Editing a nanobody against a heavy-metal-associated protein

The target is a heavy-metal-associated protein from Halomicrobium, or possibly one domain of it.

Target sequence: MSKFIIDVDGMVCRNCEEMVEEEIANQCCIETVAADAPADEVAVAGPVSAIESVVETIESLGYTVED

Starting nanobody, numbered sequentially along the chain: QVQLVESGGGSVQAGGSLRLSCAASGRTSSIVQIAWFRQAPGKERENVAVINFNIDKAYYAESVKGRFTISRDNAKNTVYLQMNSLKPEDTAVYYCAANVKERLSSGRYKNVDYWGQGTQVTVSS

In silico complex, binder last:
Amino acid sequence: MSKFIIDVDGMVCRNCEEMVEEEIANQCCIETVAADAPADEVAVAGPVSAIESVVETIESLGYTVED
Amino acid sequence: QVQLVESGGGSVQAGGSLRLSCAASGRTSSIVQIAWFRQAPGKERENVAVINFNIDKAYYAESVKGRFTISRDNAKNTVYLQMNSLKPEDTAVYYCAANVKERLSSGRYKNVDYWGQGTQVTVSS
Repeated sequence: MSKFIIDVDGMVCRNCEEMVEEEIANQCCIETVAADAPADEVAVAGPVSAIESVVETIESLGYTVED
Repeated sequence: QVQLVESGGGSVQAGGSLRLSCAASGRTSSIVQIAWFRQAPGKERENVAVINFNIDKAYYAESVKGRFTISRDNAKNTVYLQMNSLKPEDTAVYYCAANVKERLSSGRYKNVDYWGQGTQVTVSS
């Protein structure tokens, strides 16, 4: 079980944070997720193997994940 | 560039309804989402609703759930905010904002926000 922070461009509102959190939380094996739009960050607790699918979910919403 | 024009604001009695429109023009194919914000005098601007174009889902602030509905007309590049059961505390200037995914000269992408000029909504008791 790991905690990882993803830098995300495009979350500009409180309901955007809820959208990102909901879509990520629907994935298998995610323990916690918190989106912080002012910080351009999404913090996730879960297995390291979930990182790729979390990134794909964020990008599918139209946001940009920073390298 | 994207241009946004709000319309549909006005004065209404408490319990009434209004429908706001946010008409987008320019490079609209790159719009990721459109959100409505509002700002009452002396208060911070707050996000009221957002609709994501990629998953076609809408999200709402708790204060408006069940009363407001955001929707889009893809053919017209227009997003609507249907406001029912209006209360005096809904009085504010309403703004739409578009988040647009833009390609930089470097080849990387960046999400940029564009804002409308705002439309006044006044709800009298």

All structures and binding effects described here are computed, and none has been measured.

The first candidate carries K57R+N99L+Y109F+N111P, under which the interface is predicted to become neither stronger nor weaker. In CDR2, Arg57 keeps the lysine's salt bridge to target Glu23. In CDR3, Leu99 gains packing against target Gly10 and Tyr63, while Pro111 gives up the asparagine's hydrogen bonds to Asp9, Gly62 and Thr64. Position 109 stays peripheral. Gains and losses may cancel, and the starting design remains the baseline.

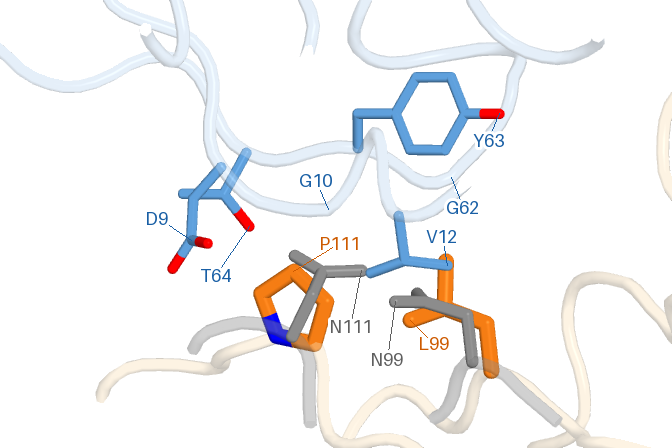
N111P and N99L near target Asp9, Gly10, Tyr63 and Thr64, with old side chains gray, new ones orange and target residues blue. Only one of the repeated predictions is pictured each time, with dashes for its possible hydrogen bonds; the text follows the consensus of the predictions, so the two can differ.

Y109R, in CDR3, appears to have little effect on predicted binding. The tyrosine only grazes target Thr64, whereas the arginine lies against Gly10 and Val12 and bonds to Asp9 through its backbone. Binder Arg108 gains a salt bridge to target Asp7, but binder Val32, Gln33 and Asn54 lose packing. This looks like an even trade, and the baseline stands.

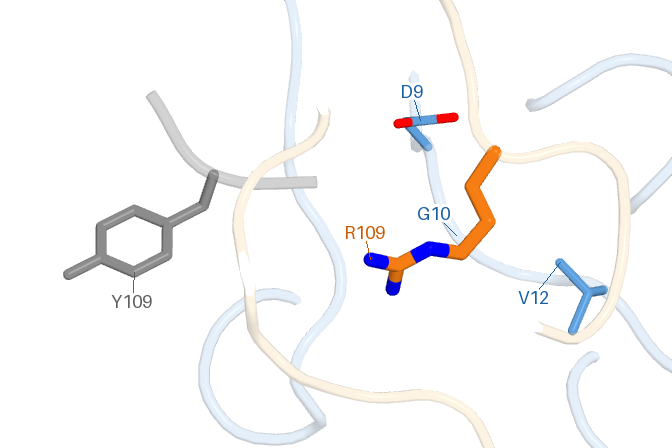
Y109R near target Asp9, Gly10 and Val12, with the old binder laid onto the new pose.

Against the baseline, the N52I variant loses heavily on predicted affinity. Asn52, in CDR2, rests on target Met19 and hydrogen-bonds to the backbone of Leu61. Isoleucine is similar in size but cannot make that bond, and the variant has no reliable modelled pose. This single edit suggests that the site needs the amide, and it is discarded.

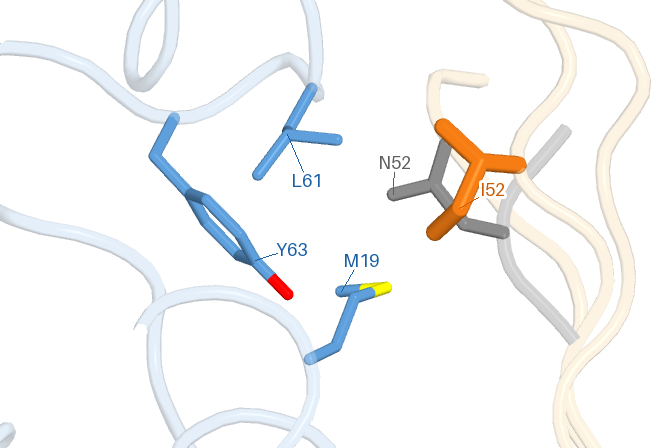
N52I beside target Met19, Leu61 and Tyr63.

Under N52D+N99R, the interface is expected to become far weaker, so neither edit is kept. No dependable complex emerges. Aspartate has the shape of Asn52 but lacks its side-chain hydrogen-bond donor, and arginine brings bulk and charge to a CDR3 position close to target Gly10 and Val12. Either could be responsible.

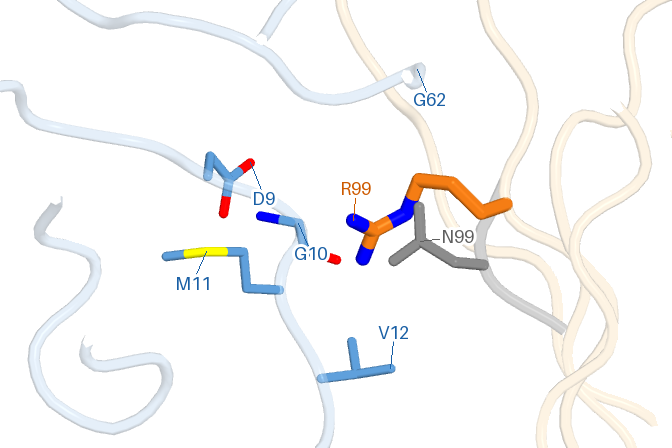
N99R near target Asp9, Gly10, Met11 and Val12.

K57P+K101P appears to impair predicted binding severely, and the baseline is unchanged. Proline at 57 cannot form the CDR2 salt bridge to target Glu23, while Lys101 in CDR3 has only faint contact with Gly62, Tyr63 and Thr64 to lose. Prolines also restrict the backbone, so loop distortion may contribute, but the pose is too uncertain to tell.

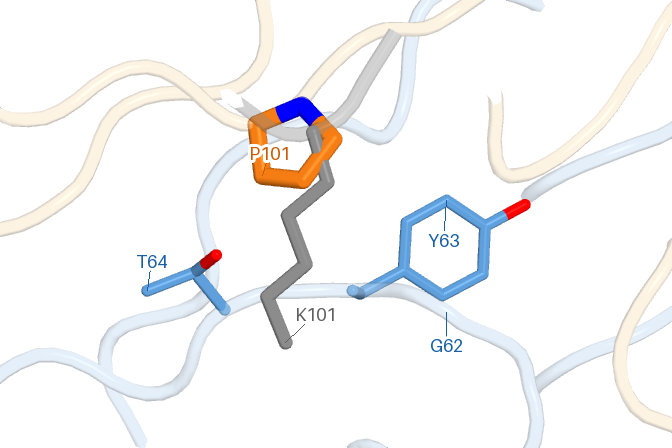
K101P near target Gly62, Tyr63 and Thr64.

The candidate with N99L alone wins on predicted affinity and becomes the baseline. Asn99 hardly reaches target Gly10 and Val12, whereas leucine settles against Gly10 and Tyr63. A nonpolar side chain probably suits the exposed glycine backbone and the aromatic ring, enough to outweigh the loss of binder Asp113's contact with Val12. In hindsight, the other edits of the first candidate may together have masked this benefit.

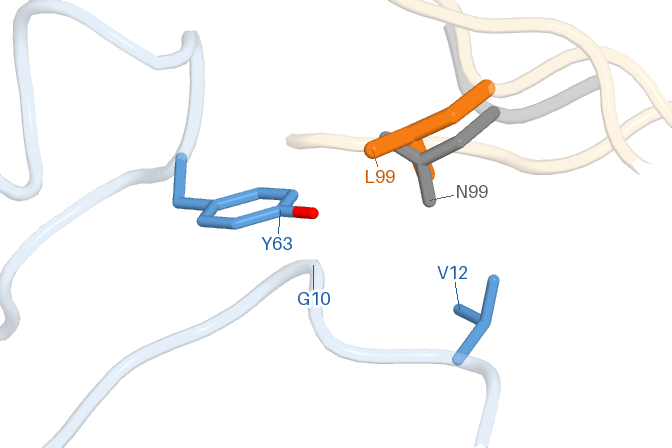
N99L among target Gly10, Val12 and Tyr63.

Under N52G+I55L+Y59L, all in CDR2, the modelled interface becomes much weaker, and the edits are dropped. Glycine removes the side chain that bonds to target Leu61. The leucines replace an isoleucine lying on Met19, Glu23 and Leu61 and a tyrosine bonded to Glu22. No trustworthy pose remains, and although the loss of Asn52 is a likely cause, the three effects cannot be separated.

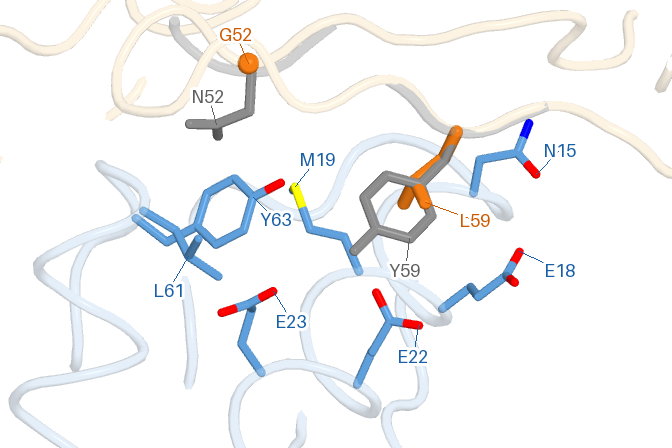
Y59L and N52G near target Met19, Glu22 and Leu61, with the variant laid onto the earlier design's pose.

Q33E+L99Y+R108D+N111V appears to impair computed binding greatly and is set aside. The nanobody shifts to a different pose. In CDR1, Glu33 leaves the glutamine's partner, target Tyr63, for Pro47, Val48 and Ser49. In CDR3, Tyr99 follows it, Val111 lacks the asparagine's hydrogen bonds, and position 108 has no lasting contact before or after. The new contacts apparently fail to make up for the original site.

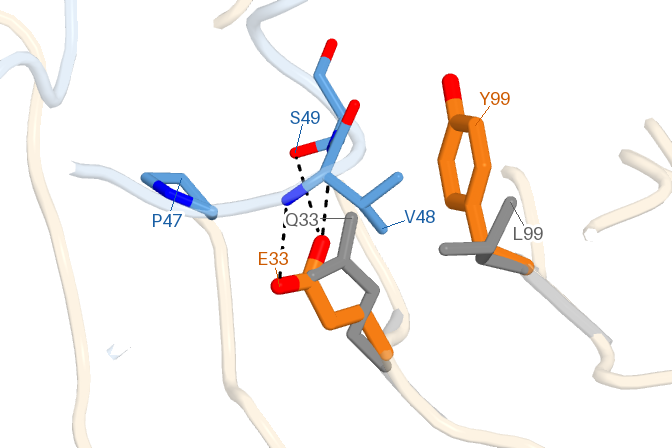
Q33E and L99Y near target Pro47, Val48 and Ser49, with the old binder laid onto the new pose.

Against the baseline, the Y59I+D113I variant wins on predicted affinity, and both edits are carried forward. In CDR2, Ile59 gives up the tyrosine's hydrogen bond to target Glu22 but fits against Asn15, Glu18 and Met19 on the helix. In CDR3, Ile113 reaches Val12, which the aspartate no longer held. Covering these partly nonpolar surfaces plausibly repays the lost bond, though neither edit can be credited alone.

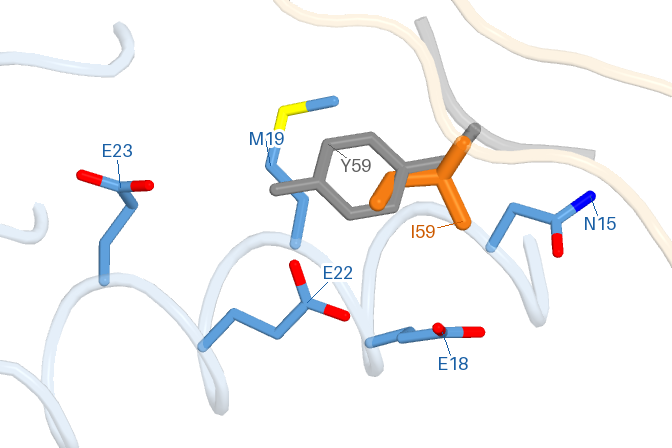
Y59I against target Asn15, Glu18, Met19 and Glu22.

Under N54M+K101L+Y109P, the interface is predicted to become stronger, making this candidate the baseline. Met54 in CDR2 keeps contact with target Leu61 but loses the asparagine's hydrogen bonds to the backbone of Ser60 and Leu61. Leu101 and Pro109 in CDR3 only brush the loop around Thr64, as their predecessors did. Methionine may suit the leucine surface, and proline may stiffen CDR3, but the contacts do not clearly explain the gain.

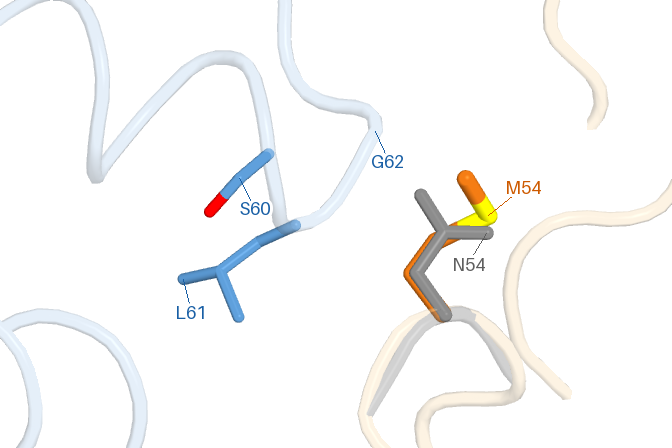
N54M beside target Ser60, Leu61 and Gly62.

V50M+K57N+L99Y appears to do severe harm to predicted binding and is not retained. In CDR2, a longer side chain replaces the valine against target Asn15, and a neutral one replaces the lysine that now pairs with both Glu22 and Glu23. Tyrosine enlarges the CDR3 residue beside Gly10 and Tyr63. Crowding and the lost charge are both plausible causes, with no credible pose to distinguish them.

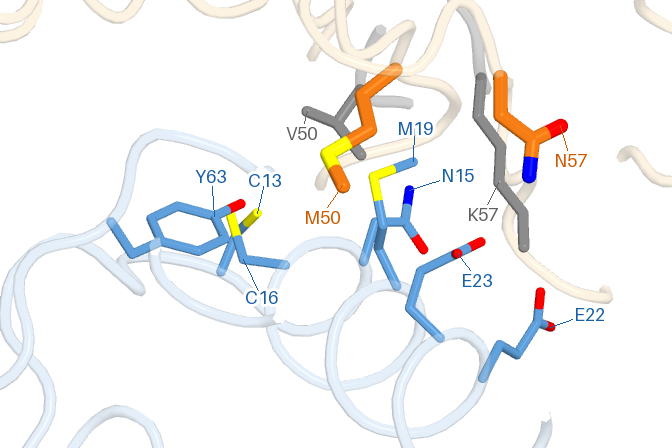
V50M and K57N near target Cys13, Asn15, Glu22 and Glu23.

The N52D+P109R+N111S variant loses to the baseline by a wide margin in predicted affinity. Its placement on the target is unresolved. Besides changing peripheral Pro109, it removes the CDR2 donor to target Leu61 and shortens the CDR3 side chain that bonds around Gly62 and Thr64. Disturbing both polar anchors may be too costly, and the edits are abandoned.

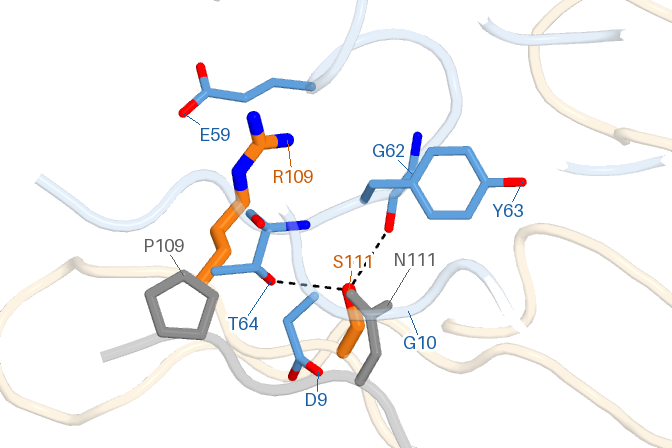
N111S and P109R near target Asp9, Gly62 and Thr64.

Under V32F+L99I, the interface is expected to become weaker, so the baseline holds. Phe32 in CDR1 extends the valine's contact with target Gly62 to Leu61 and Tyr63, and binder Lys110 gains a salt bridge to Asp9. However, Ile99 in CDR3 touches Val12 instead of Gly10 and Tyr63, and binder Gln33 no longer lies against Tyr63. The original fit around that ring seems to matter more than the added contacts.

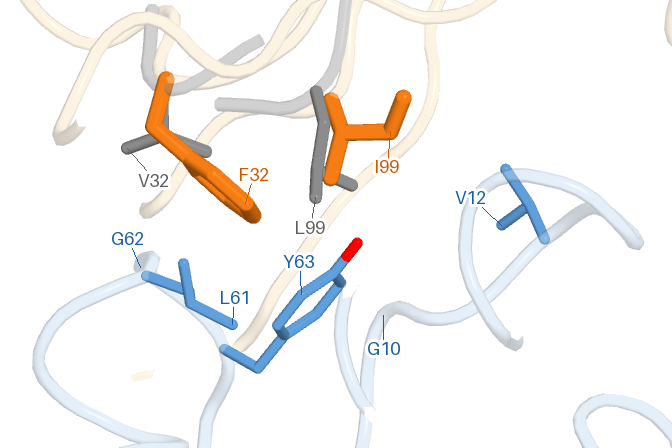
V32F and L99I near target Gly10, Val12, Gly62 and Tyr63.

V32I+N52S+N111Q+I113Y appears to weaken modelled binding sharply, and none of it is kept. Larger residues face target Gly62 from CDR1 and Val12 from CDR3, while one anchoring asparagine is shortened and the other lengthened. Serine and glutamine can still hydrogen-bond, but perhaps not at the required distance. Without a reliable pose, this remains conjecture.

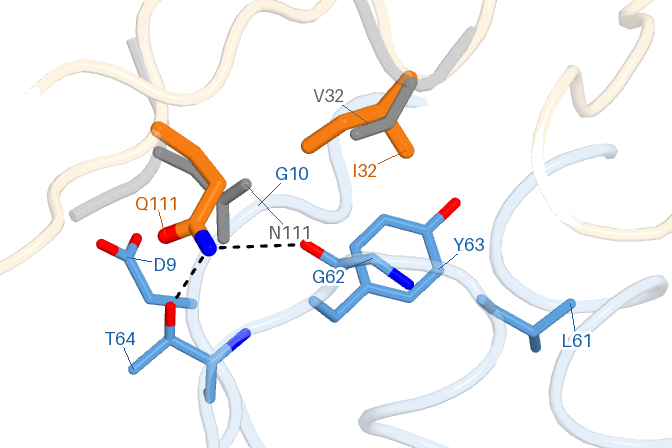
N111Q and V32I near target Asp9, Gly62 and Thr64.

Against the baseline, the V50L+K110P+N111Q+I113R variant loses badly on predicted affinity and is discarded. It too finds no settled pose. Leucine adds bulk to CDR2 beside target Asn15. In CDR3, proline replaces a lysine that skims Asp9 and Thr64, glutamine moves the amide at 111 outward, and arginine sets a charge against nonpolar Val12. Any of these could spoil the fit.

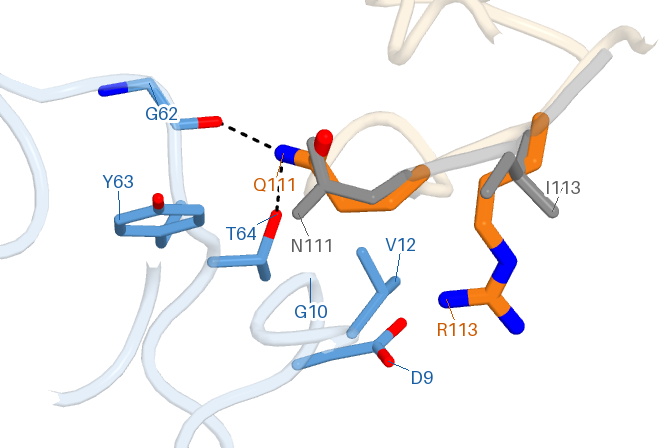
N111Q and I113R near target Asp9, Val12 and Thr64.

Under I59H+L101S, the computed interface becomes weaker, and the baseline stays. His59 in CDR2 touches the same target residues as isoleucine, Asn15, Glu18 and Met19, while Ser101 in CDR3 loses the leucine's faint contact with Gly62 and Thr64. Both edits increase polarity, which may make burial less favorable, but the contacts change too little to establish a cause.

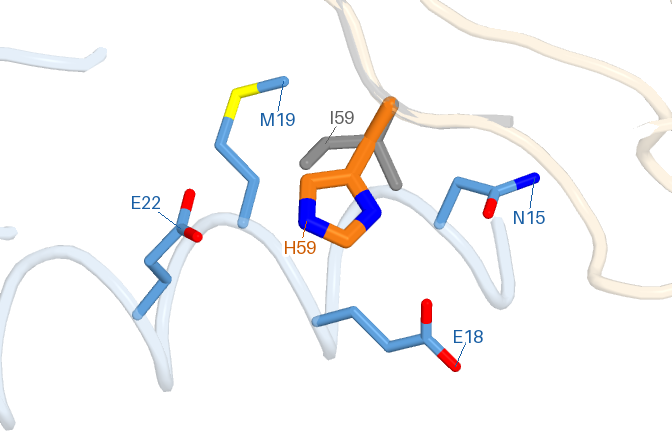
I59H against target Asn15, Glu18 and Met19.

V100T+L104D+S106D+I113L, all in CDR3, appears to improve predicted binding and gives a new baseline. Leu113 meets target Val12 as isoleucine did, and the other three positions make no persistent contact before or after. Binder Asn111 even loses its backbone hydrogen bond to Asp9. The contacts leave the gain unexplained, although a better fit at 113 or a change in loop shape is possible.

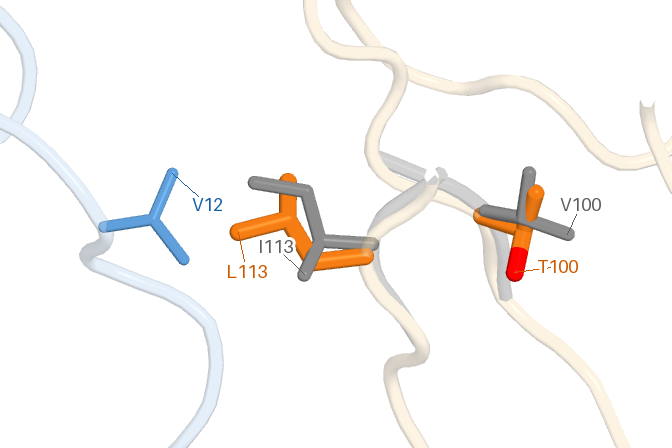
I113L and V100T, shown with target Val12.

The V32Q+L99Y+P109S+L113V variant falls far behind the baseline in predicted affinity and is not adopted. Gln32 in CDR1 loosens the contact with target Gly62. In CDR3, Ser109 loosens the packing that Pro109 now makes with Thr64, Val113 still reaches Val12, and Tyr99 moves from Gly10 and Tyr63 to Val12. Binder Gln33 and Val50 also lose packing, suggesting a poorer fit across the site.

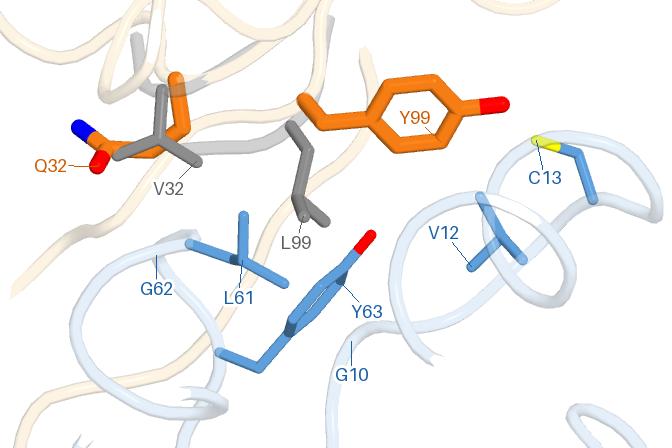
L99Y and V32Q near target Gly10, Val12, Gly62 and Tyr63.

The best design overall therefore carries N54M+Y59I+N99L+V100T+K101L+L104D+S106D+Y109P+D113L. It is predicted to bind far better than the starting nanobody, with a confidently modelled interface.

Final sequence: QVQLVESGGGSVQAGGSLRLSCAASGRTSSIVQIAWFRQAPGKERENVAVINFMIDKAIYAESVKGRFTISRDNAKNTVYLQMNSLKPEDTAVYYCAALTLERDSDGRPKNVLYWGQGTQVTVSS

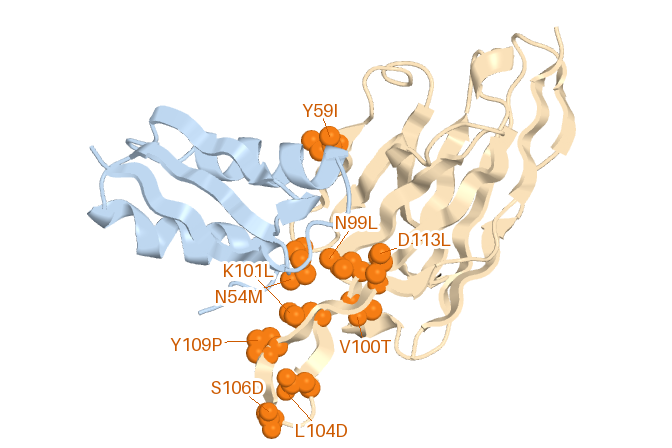
The whole final complex, with the target pale blue, the binder pale orange and side chains that differ from the start as orange spheres.

For this target, the predictions favor a few polar anchors surrounded by moderately sized nonpolar side chains. The clearest anchor is binder Asn52, bonded to the backbone of target Leu61, since every candidate that replaces it fares far worse. Asn111 at target Gly62 and Thr64 is also worth keeping, although it is never edited alone and one candidate tolerates proline there. A positive residue at 57 suits target Glu22 and Glu23. Binder Gln33 holds target Tyr63, and the unedited framework residues Phe37 and Asn47 cover Cys13, with Asn47 also bonding to Asn15.

Among the nonpolar positions, the predictions most directly support leucine at 99, against target Gly10 and Tyr63. With evidence only from combined edits, they also favor isoleucine at 59 on the Met19 helix, methionine at 54 on Leu61, leucine or isoleucine at 113 on Val12, and the original valines at 32 and 50. They argue against replacing Asn52 and, less directly, against tyrosine at 99, removing the charge at 57, or adding bulk at 32 and 50.